# A minibinder at the surface of TRM112

Our target is the multifunctional methyltransferase subunit TRM112: MRIITHNMLQCHVKGCNVDNFPLQIQDAEVETIEADFSSGFIRRLIPKIHWPAFVHTALSIGIDILPETLPEEPNEELLHLIHKVALETRVKQGKMVCLGCKHEYVITNGIPNMLLQENEV

We start from this 63-residue minibinder: QVLNYPYFLEKARPYVEIFKFSPNRPSFRELMREEFGVSNPKHVERIRRAAKEKFGFTEEDVQ

Modelled complex:
Amino acid sequence: MRIITHNMLQCHVKGCNVDNFPLQIQDAEVETIEADFSSGFIRRLIPKIHWPAFVHTALSIGIDILPETLPEEPNEELLHLIHKVALETRVKQGKMVCLGCKHEYVITNGIPNMLLQENEV
Amino acid sequence: QVLNYPYFLEKARPYVEIFKFSPNRPSFRELMREEFGVSNPKHVERIRRAAKEKFGFTEEDVQ
């Protein structure tokens, strides 16, 4: 699961309306997989990022290279840092826990299981 | 286990909007499988069609 994907996911258990985002990553096995850099692509990505959740999640997996606040005009160095964290950093194994309802979403072989039981939908 | 169809439809939107500008643009099927674990071709096709209808995406956008 790429960190940008985590930034887009929320809990969807029926009736879970409080503290459903971001999901808390636990027991993470983190890997790096290279992807081609494009400054134009990263500039288009930035408006879609929930920045506070992105920084908080990066810290929770041991990544302390992002600024706490997003500058108005990100420089080229920041674009490369965003690319590295959002697109090249993946959770291979672990889980995401909803802080509101405590539901657990298991990550296996880099793929989050976002499926629910019938009574949870 | 079941697919929450409305949830995956809404999550697919930002992916289509973002990744159409990617230097290594994945297919819509690859995005749904790799990022969300949605691999059933019937589910993927249903989401693809609804994304075109609801969000105005072209065939090229969801290729």

Let's walk across the site. The binder's opening loop runs along the target's Leu115 and Leu116. Its first helix passes the target's Met114, Met8 and Thr5, then reaches a target helix carrying Phe41, Arg44 and Lys48, where a greasy ring sits beside positive charges. The binder's second helix lies near the target's Arg2 and Leu9.

All the structures and binding changes I describe are computed predictions, with nothing measured in a lab. We compare each variant with the working design, meaning the best so far, and carry a replacement forward only if it improves on that design.

## The two helices and the loop after the second

We begin with leucine in place of Phe36, in the binder's second helix, where the ring rests against the target's Leu9. If this replacement is made, binding is predicted to be better, so Leu36 enters the working design. The leucine only grazes the target's Leu9, Pro112 and Met114. Those light contacts don't explain the gain, though a smaller side chain may fit more easily.

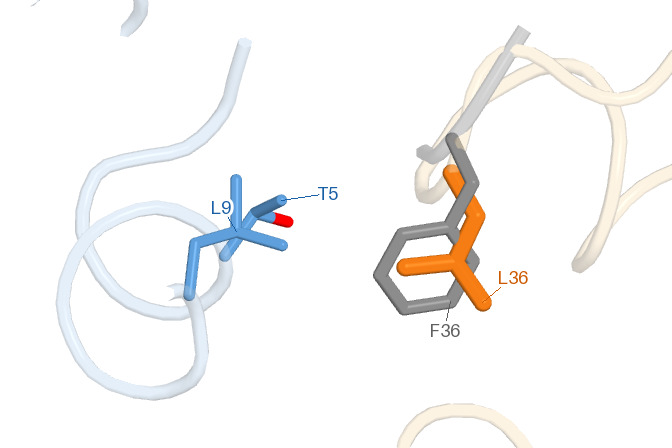
Leucine (orange) in place of the binder's Phe36 (gray), with the target's Thr5 and Leu9 in blue. Dashes in these pictures mark polar contacts in a single prediction; the discussion ignores those that don't recur across predictions.

Next comes valine in place of Phe21, a first-helix residue lying against the target's Arg44. Set beside the working design, this variant goes down as worse in predicted binding. Valine still touches that arginine, but probably cannot match what a broad aromatic face offers a positive charge.

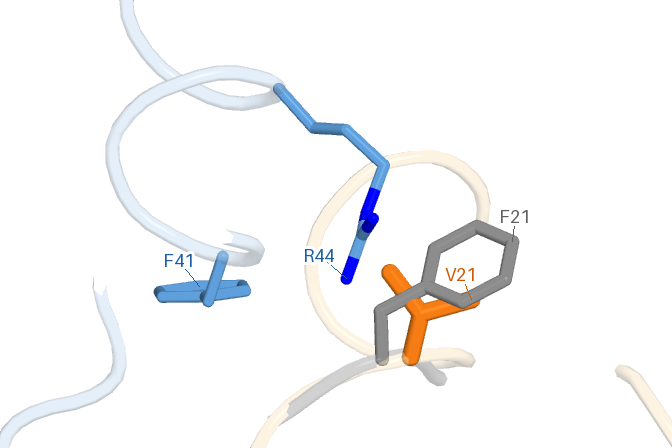
Valine in place of the binder's Phe21, with the target's Phe41 and Arg44.

Now take tyrosine in place of Gly37, which follows the binder's second helix and brushes the target's Ile111 and Pro112. Predicted affinity turns out essentially unchanged, so glycine stays. Tyrosine settles against both residues, plus the target's Met1 and Thr5, and hydrogen-bonds to its Arg2 backbone. Losses elsewhere, including contact between binder Phe8 and target Leu115, may offset these additions.

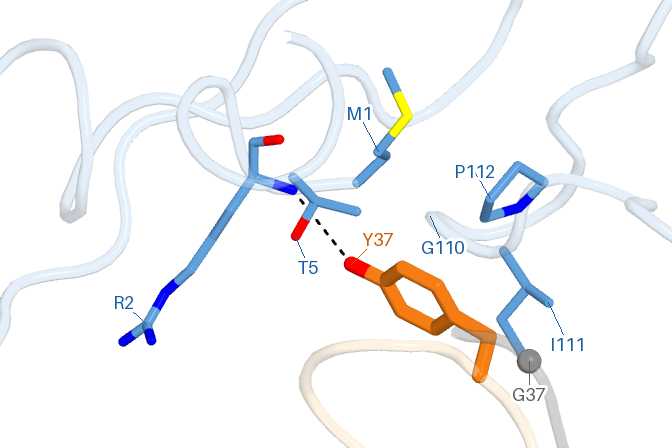
Tyrosine in place of the binder's Gly37, with the target's Met1, Arg2, Thr5, Ile111 and Pro112.

What about alanine in place of Phe21, the binder's ring beside the target's Arg44? If I had to sum up the prediction in a word, it would be worse. Alanine scarcely reaches the target's Phe41 and Arg44, suggesting that a short nonpolar side chain offers this patch too little.

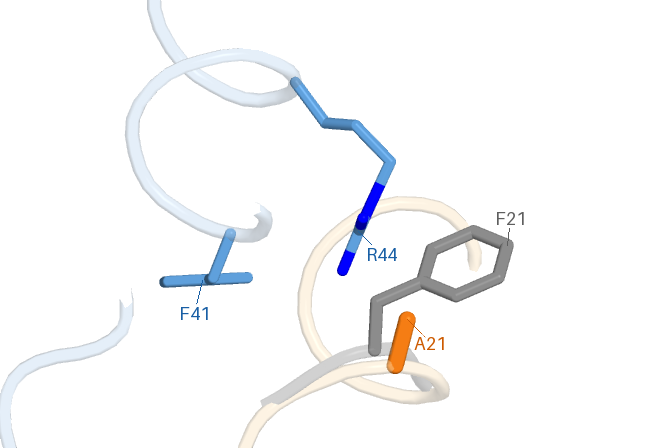
Alanine in place of the binder's Phe21, with the target's Phe41 and Arg44.

Earlier in that helix, we put glutamine in place of Phe8, which leans on the target's Met114 and Leu115. Through this replacement, the binder's modelled affinity falls. Glutamine keeps just a faint contact with that methionine, and its polar amide is presumably a poor cover for two hydrophobic side chains.

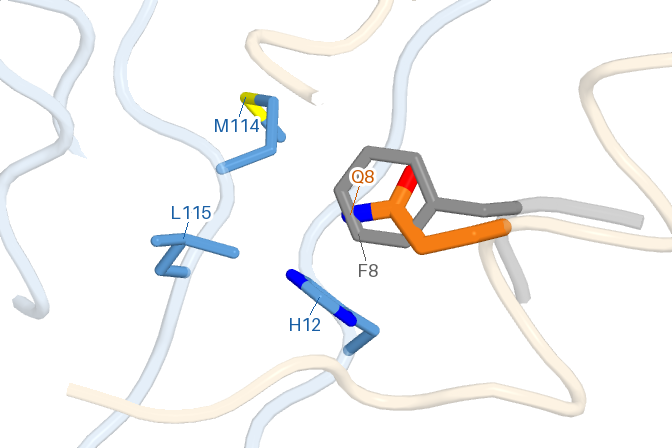
Glutamine in place of the binder's Phe8, with the target's His12, Met114 and Leu115.

Consider phenylalanine in place of Gly37, the binder loop residue skimming the target's Ile111 and Pro112. If we make this replacement, binding is expected to be comparable, and we keep glycine. The ring meets the target's Met1, Thr5, Ile111 and Pro112, but binder Phe8 again loses target Leu115. It looks like another trade of one contact for another.

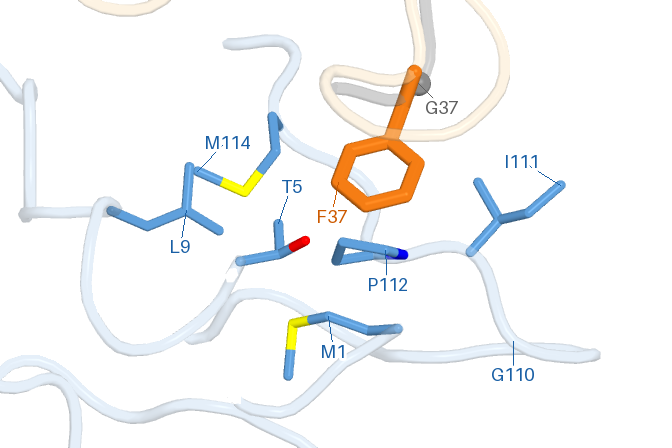
Phenylalanine in place of the binder's Gly37, with target residues including Met1, Thr5, Ile111 and Pro112.

## The face of the first helix

Here we try leucine in place of Tyr15, a binder residue that touches the target's Thr5 and Met8 and hydrogen-bonds to the threonine. Against the working design, the computed verdict reads better, and we carry Leu15 forward. Leucine keeps only the methionine contact. My inference is that the hydrogen bond does not repay the cost of taking tyrosine's hydroxyl away from water.

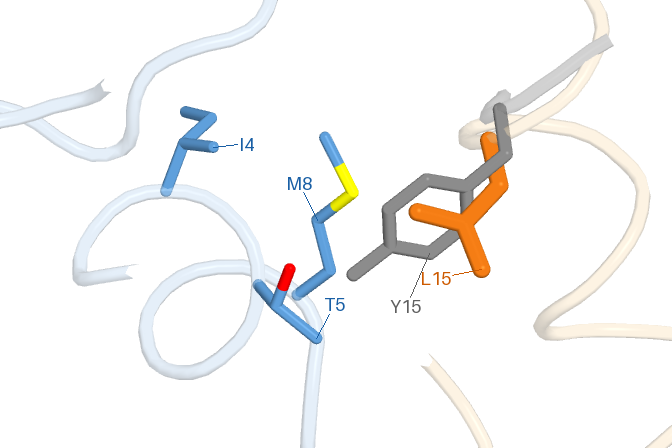
Leucine in place of the binder's Tyr15, with the target's Ile4, Thr5 and Met8.

Then comes arginine in place of Phe8, the binder's ring over the target's Met114 and Leu115. Computed affinity turns out far lower. Arginine touches the methionine and hydrogen-bonds to its backbone, but loses the leucine. A charge on this hydrophobic patch seems costlier still than glutamine's neutral amide.

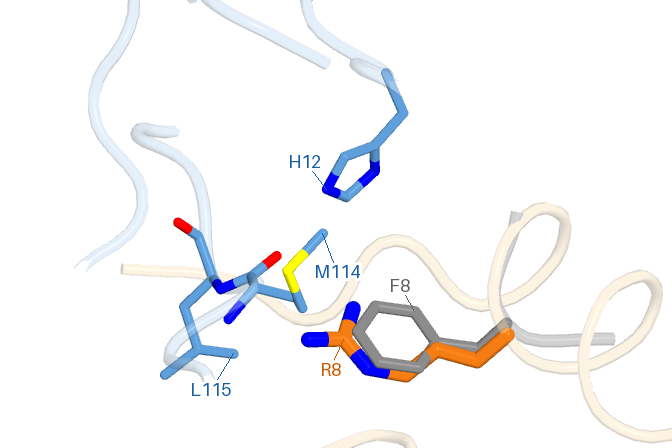
Arginine in place of the binder's Phe8, with the target's His12, Met114 and Leu115.

Suppose we put phenylalanine in place of Leu15, which now sits against the target's Met8. In a word, the prediction is neutral, and leucine stays. The ring reaches the target's Thr5 as well as Met8. Since phenylalanine matches leucine, tyrosine's drawback is probably its hydroxyl rather than its bulk.

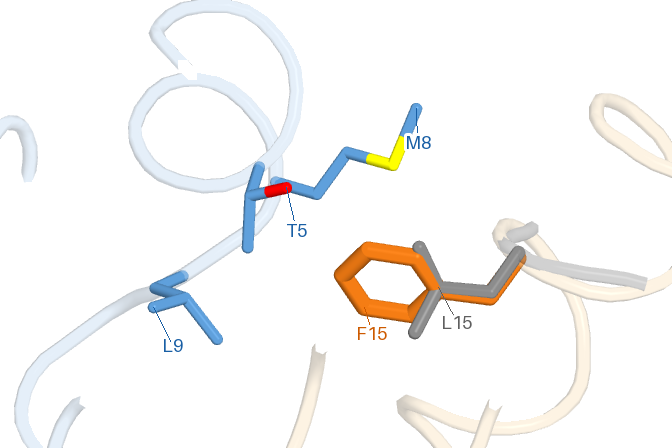
Phenylalanine in place of the binder's Leu15, with the target's Thr5, Met8 and Leu9.

## The connecting loops and the tip of the first helix

Just past the binder's first helix, we try aspartate in place of Pro23, which nestles against the target's Asp36, Ser38 and Phe41. With the binder modified this way, predicted affinity holds steady, so proline remains. Aspartate merely brushes the serine, and binder Asn24 loses a hydrogen bond to target Asp36. Apparently these contacts contribute little.

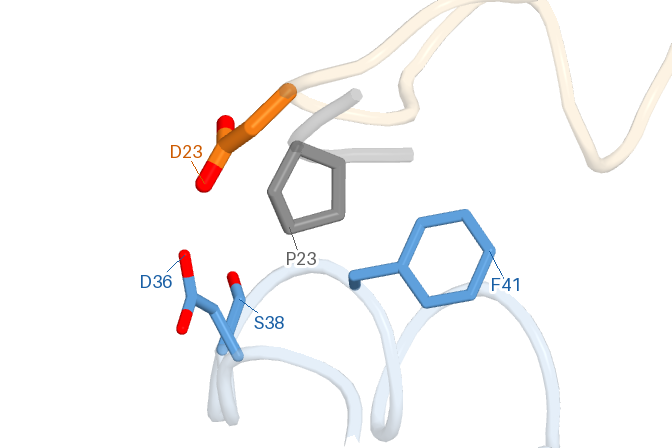
Aspartate in place of the binder's Pro23, with the target's Asp36, Ser38 and Phe41.

In the binder's next loop comes serine in place of Gly37, that light contact with the target's Ile111 and Pro112. If serine goes in, modelled binding is likely to be similar, and we leave it out. It hydrogen-bonds to the target's backbone at Pro112 and Met114, perhaps only replacing bonds otherwise made to water.

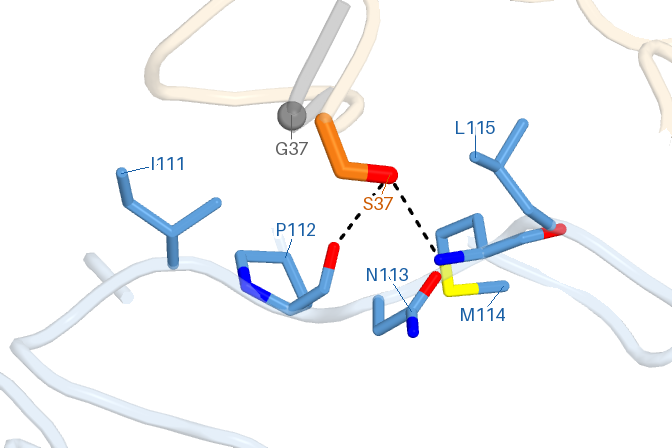
Serine in place of the binder's Gly37, with the target's stretch from Ile111 to Leu115.

Back on the first helix, we put glutamate in place of Phe21, the ring against the target's Arg44. Compared with the working design, this one registers as better in predicted binding, and Glu21 is kept. It forms a salt bridge with that arginine, while the bridge from binder Glu17 to target Lys48 disappears. Pairing with the arginine's charge seems more useful than covering it with a ring, and short nonpolar groups do neither well.

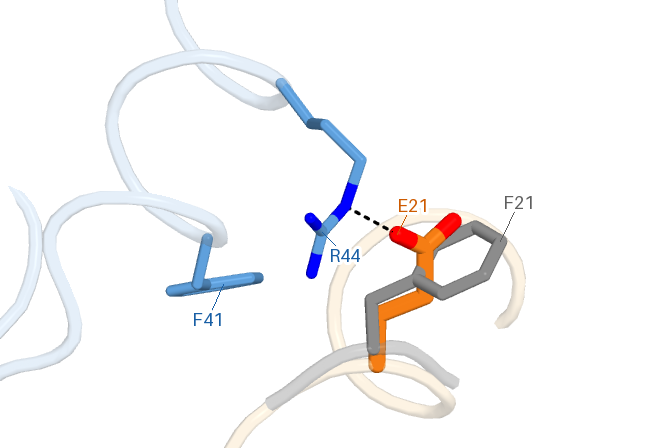
Glutamate in place of the binder's Phe21, with the target's Phe41 and Arg44.

## The third helix and the edges of the site

Now for methionine in place of Lys52, in the binder's third helix, where lysine makes no lasting contact with the target. Expected affinity comes out about the same, so lysine stays. Methionine doesn't engage the target either, which is the likely reason.

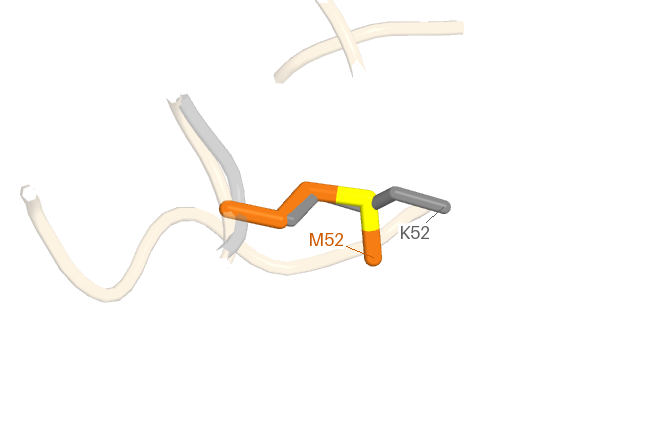
Methionine in place of the binder's Lys52, with no target residue near enough to draw.

Take aspartate in place of Asn24, a binder loop residue that hydrogen-bonds to both the backbone and side chain of the target's Asp36. My one-word summary of the prediction is neutral, and we retain asparagine. Aspartate keeps the backbone bond and touches the target's Ala35, but brings two negative charges together. Surrounding water may soften that repulsion.

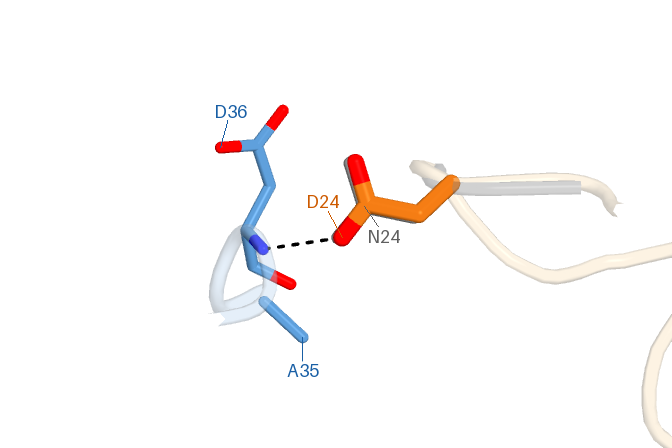
Aspartate in place of the binder's Asn24, with the target's Ala35 and Asp36.

In the binder's opening loop, we try phenylalanine in place of Leu3, which lies against the target's Leu115. Through this replacement, computed affinity stays level, so leucine remains. The ring makes only glancing contact with the same partner, suggesting that close packing from this position matters little.

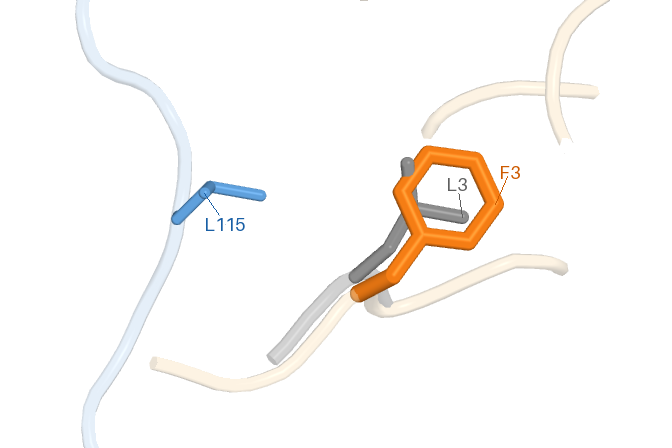
Phenylalanine in place of the binder's Leu3, with the target's Leu115.

Consider valine in place of Ser22, just beyond the binder's first helix and touching the target's Phe41. If we make the replacement, predicted binding is comparable, and serine stays. Valine meets the same ring while binder Pro23 loses it, so any hydrophobic gain may be cancelled next door.

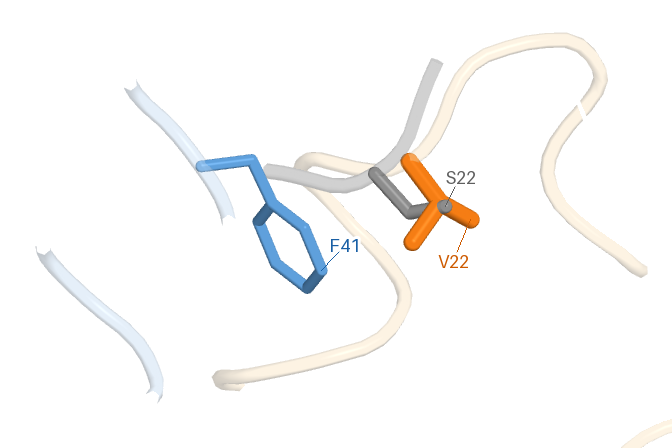
Valine in place of the binder's Ser22, with the target's Phe41.

## The whole interface

The best design overall carries Leu15, Glu21 and Leu36: QVLNYPYFLEKARPLVEIFKESPNRPSFRELMREELGVSNPKHVERIRRAAKEKFGFTEEDVQ

It is predicted to bind far better than the starting design, and its interface is modelled with confidence.

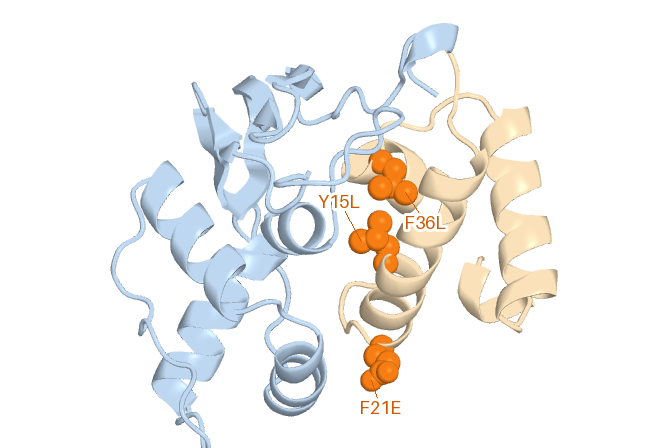
The final complex, with the target pale blue, the binder pale orange and the side chains that differ from the start as orange spheres.

So what does TRM112 want from a binder? The predictions put the most weight on the first helix. They favor phenylalanine at binder position 8, over the target's Met114 and Leu115; leucine or phenylalanine at 15, near the target's Thr5 and Met8; and glutamate at 21, paired with the target's Arg44. In the second helix, they prefer leucine to phenylalanine at 36, although it makes little direct contact.

The predictions are indifferent to the replacements tried at binder positions 3, 22, 23, 24, 37 and 52, even where these add contacts. They argue for avoiding tyrosine at 15, short nonpolar side chains at 21, and glutamine or, above all, arginine at 8.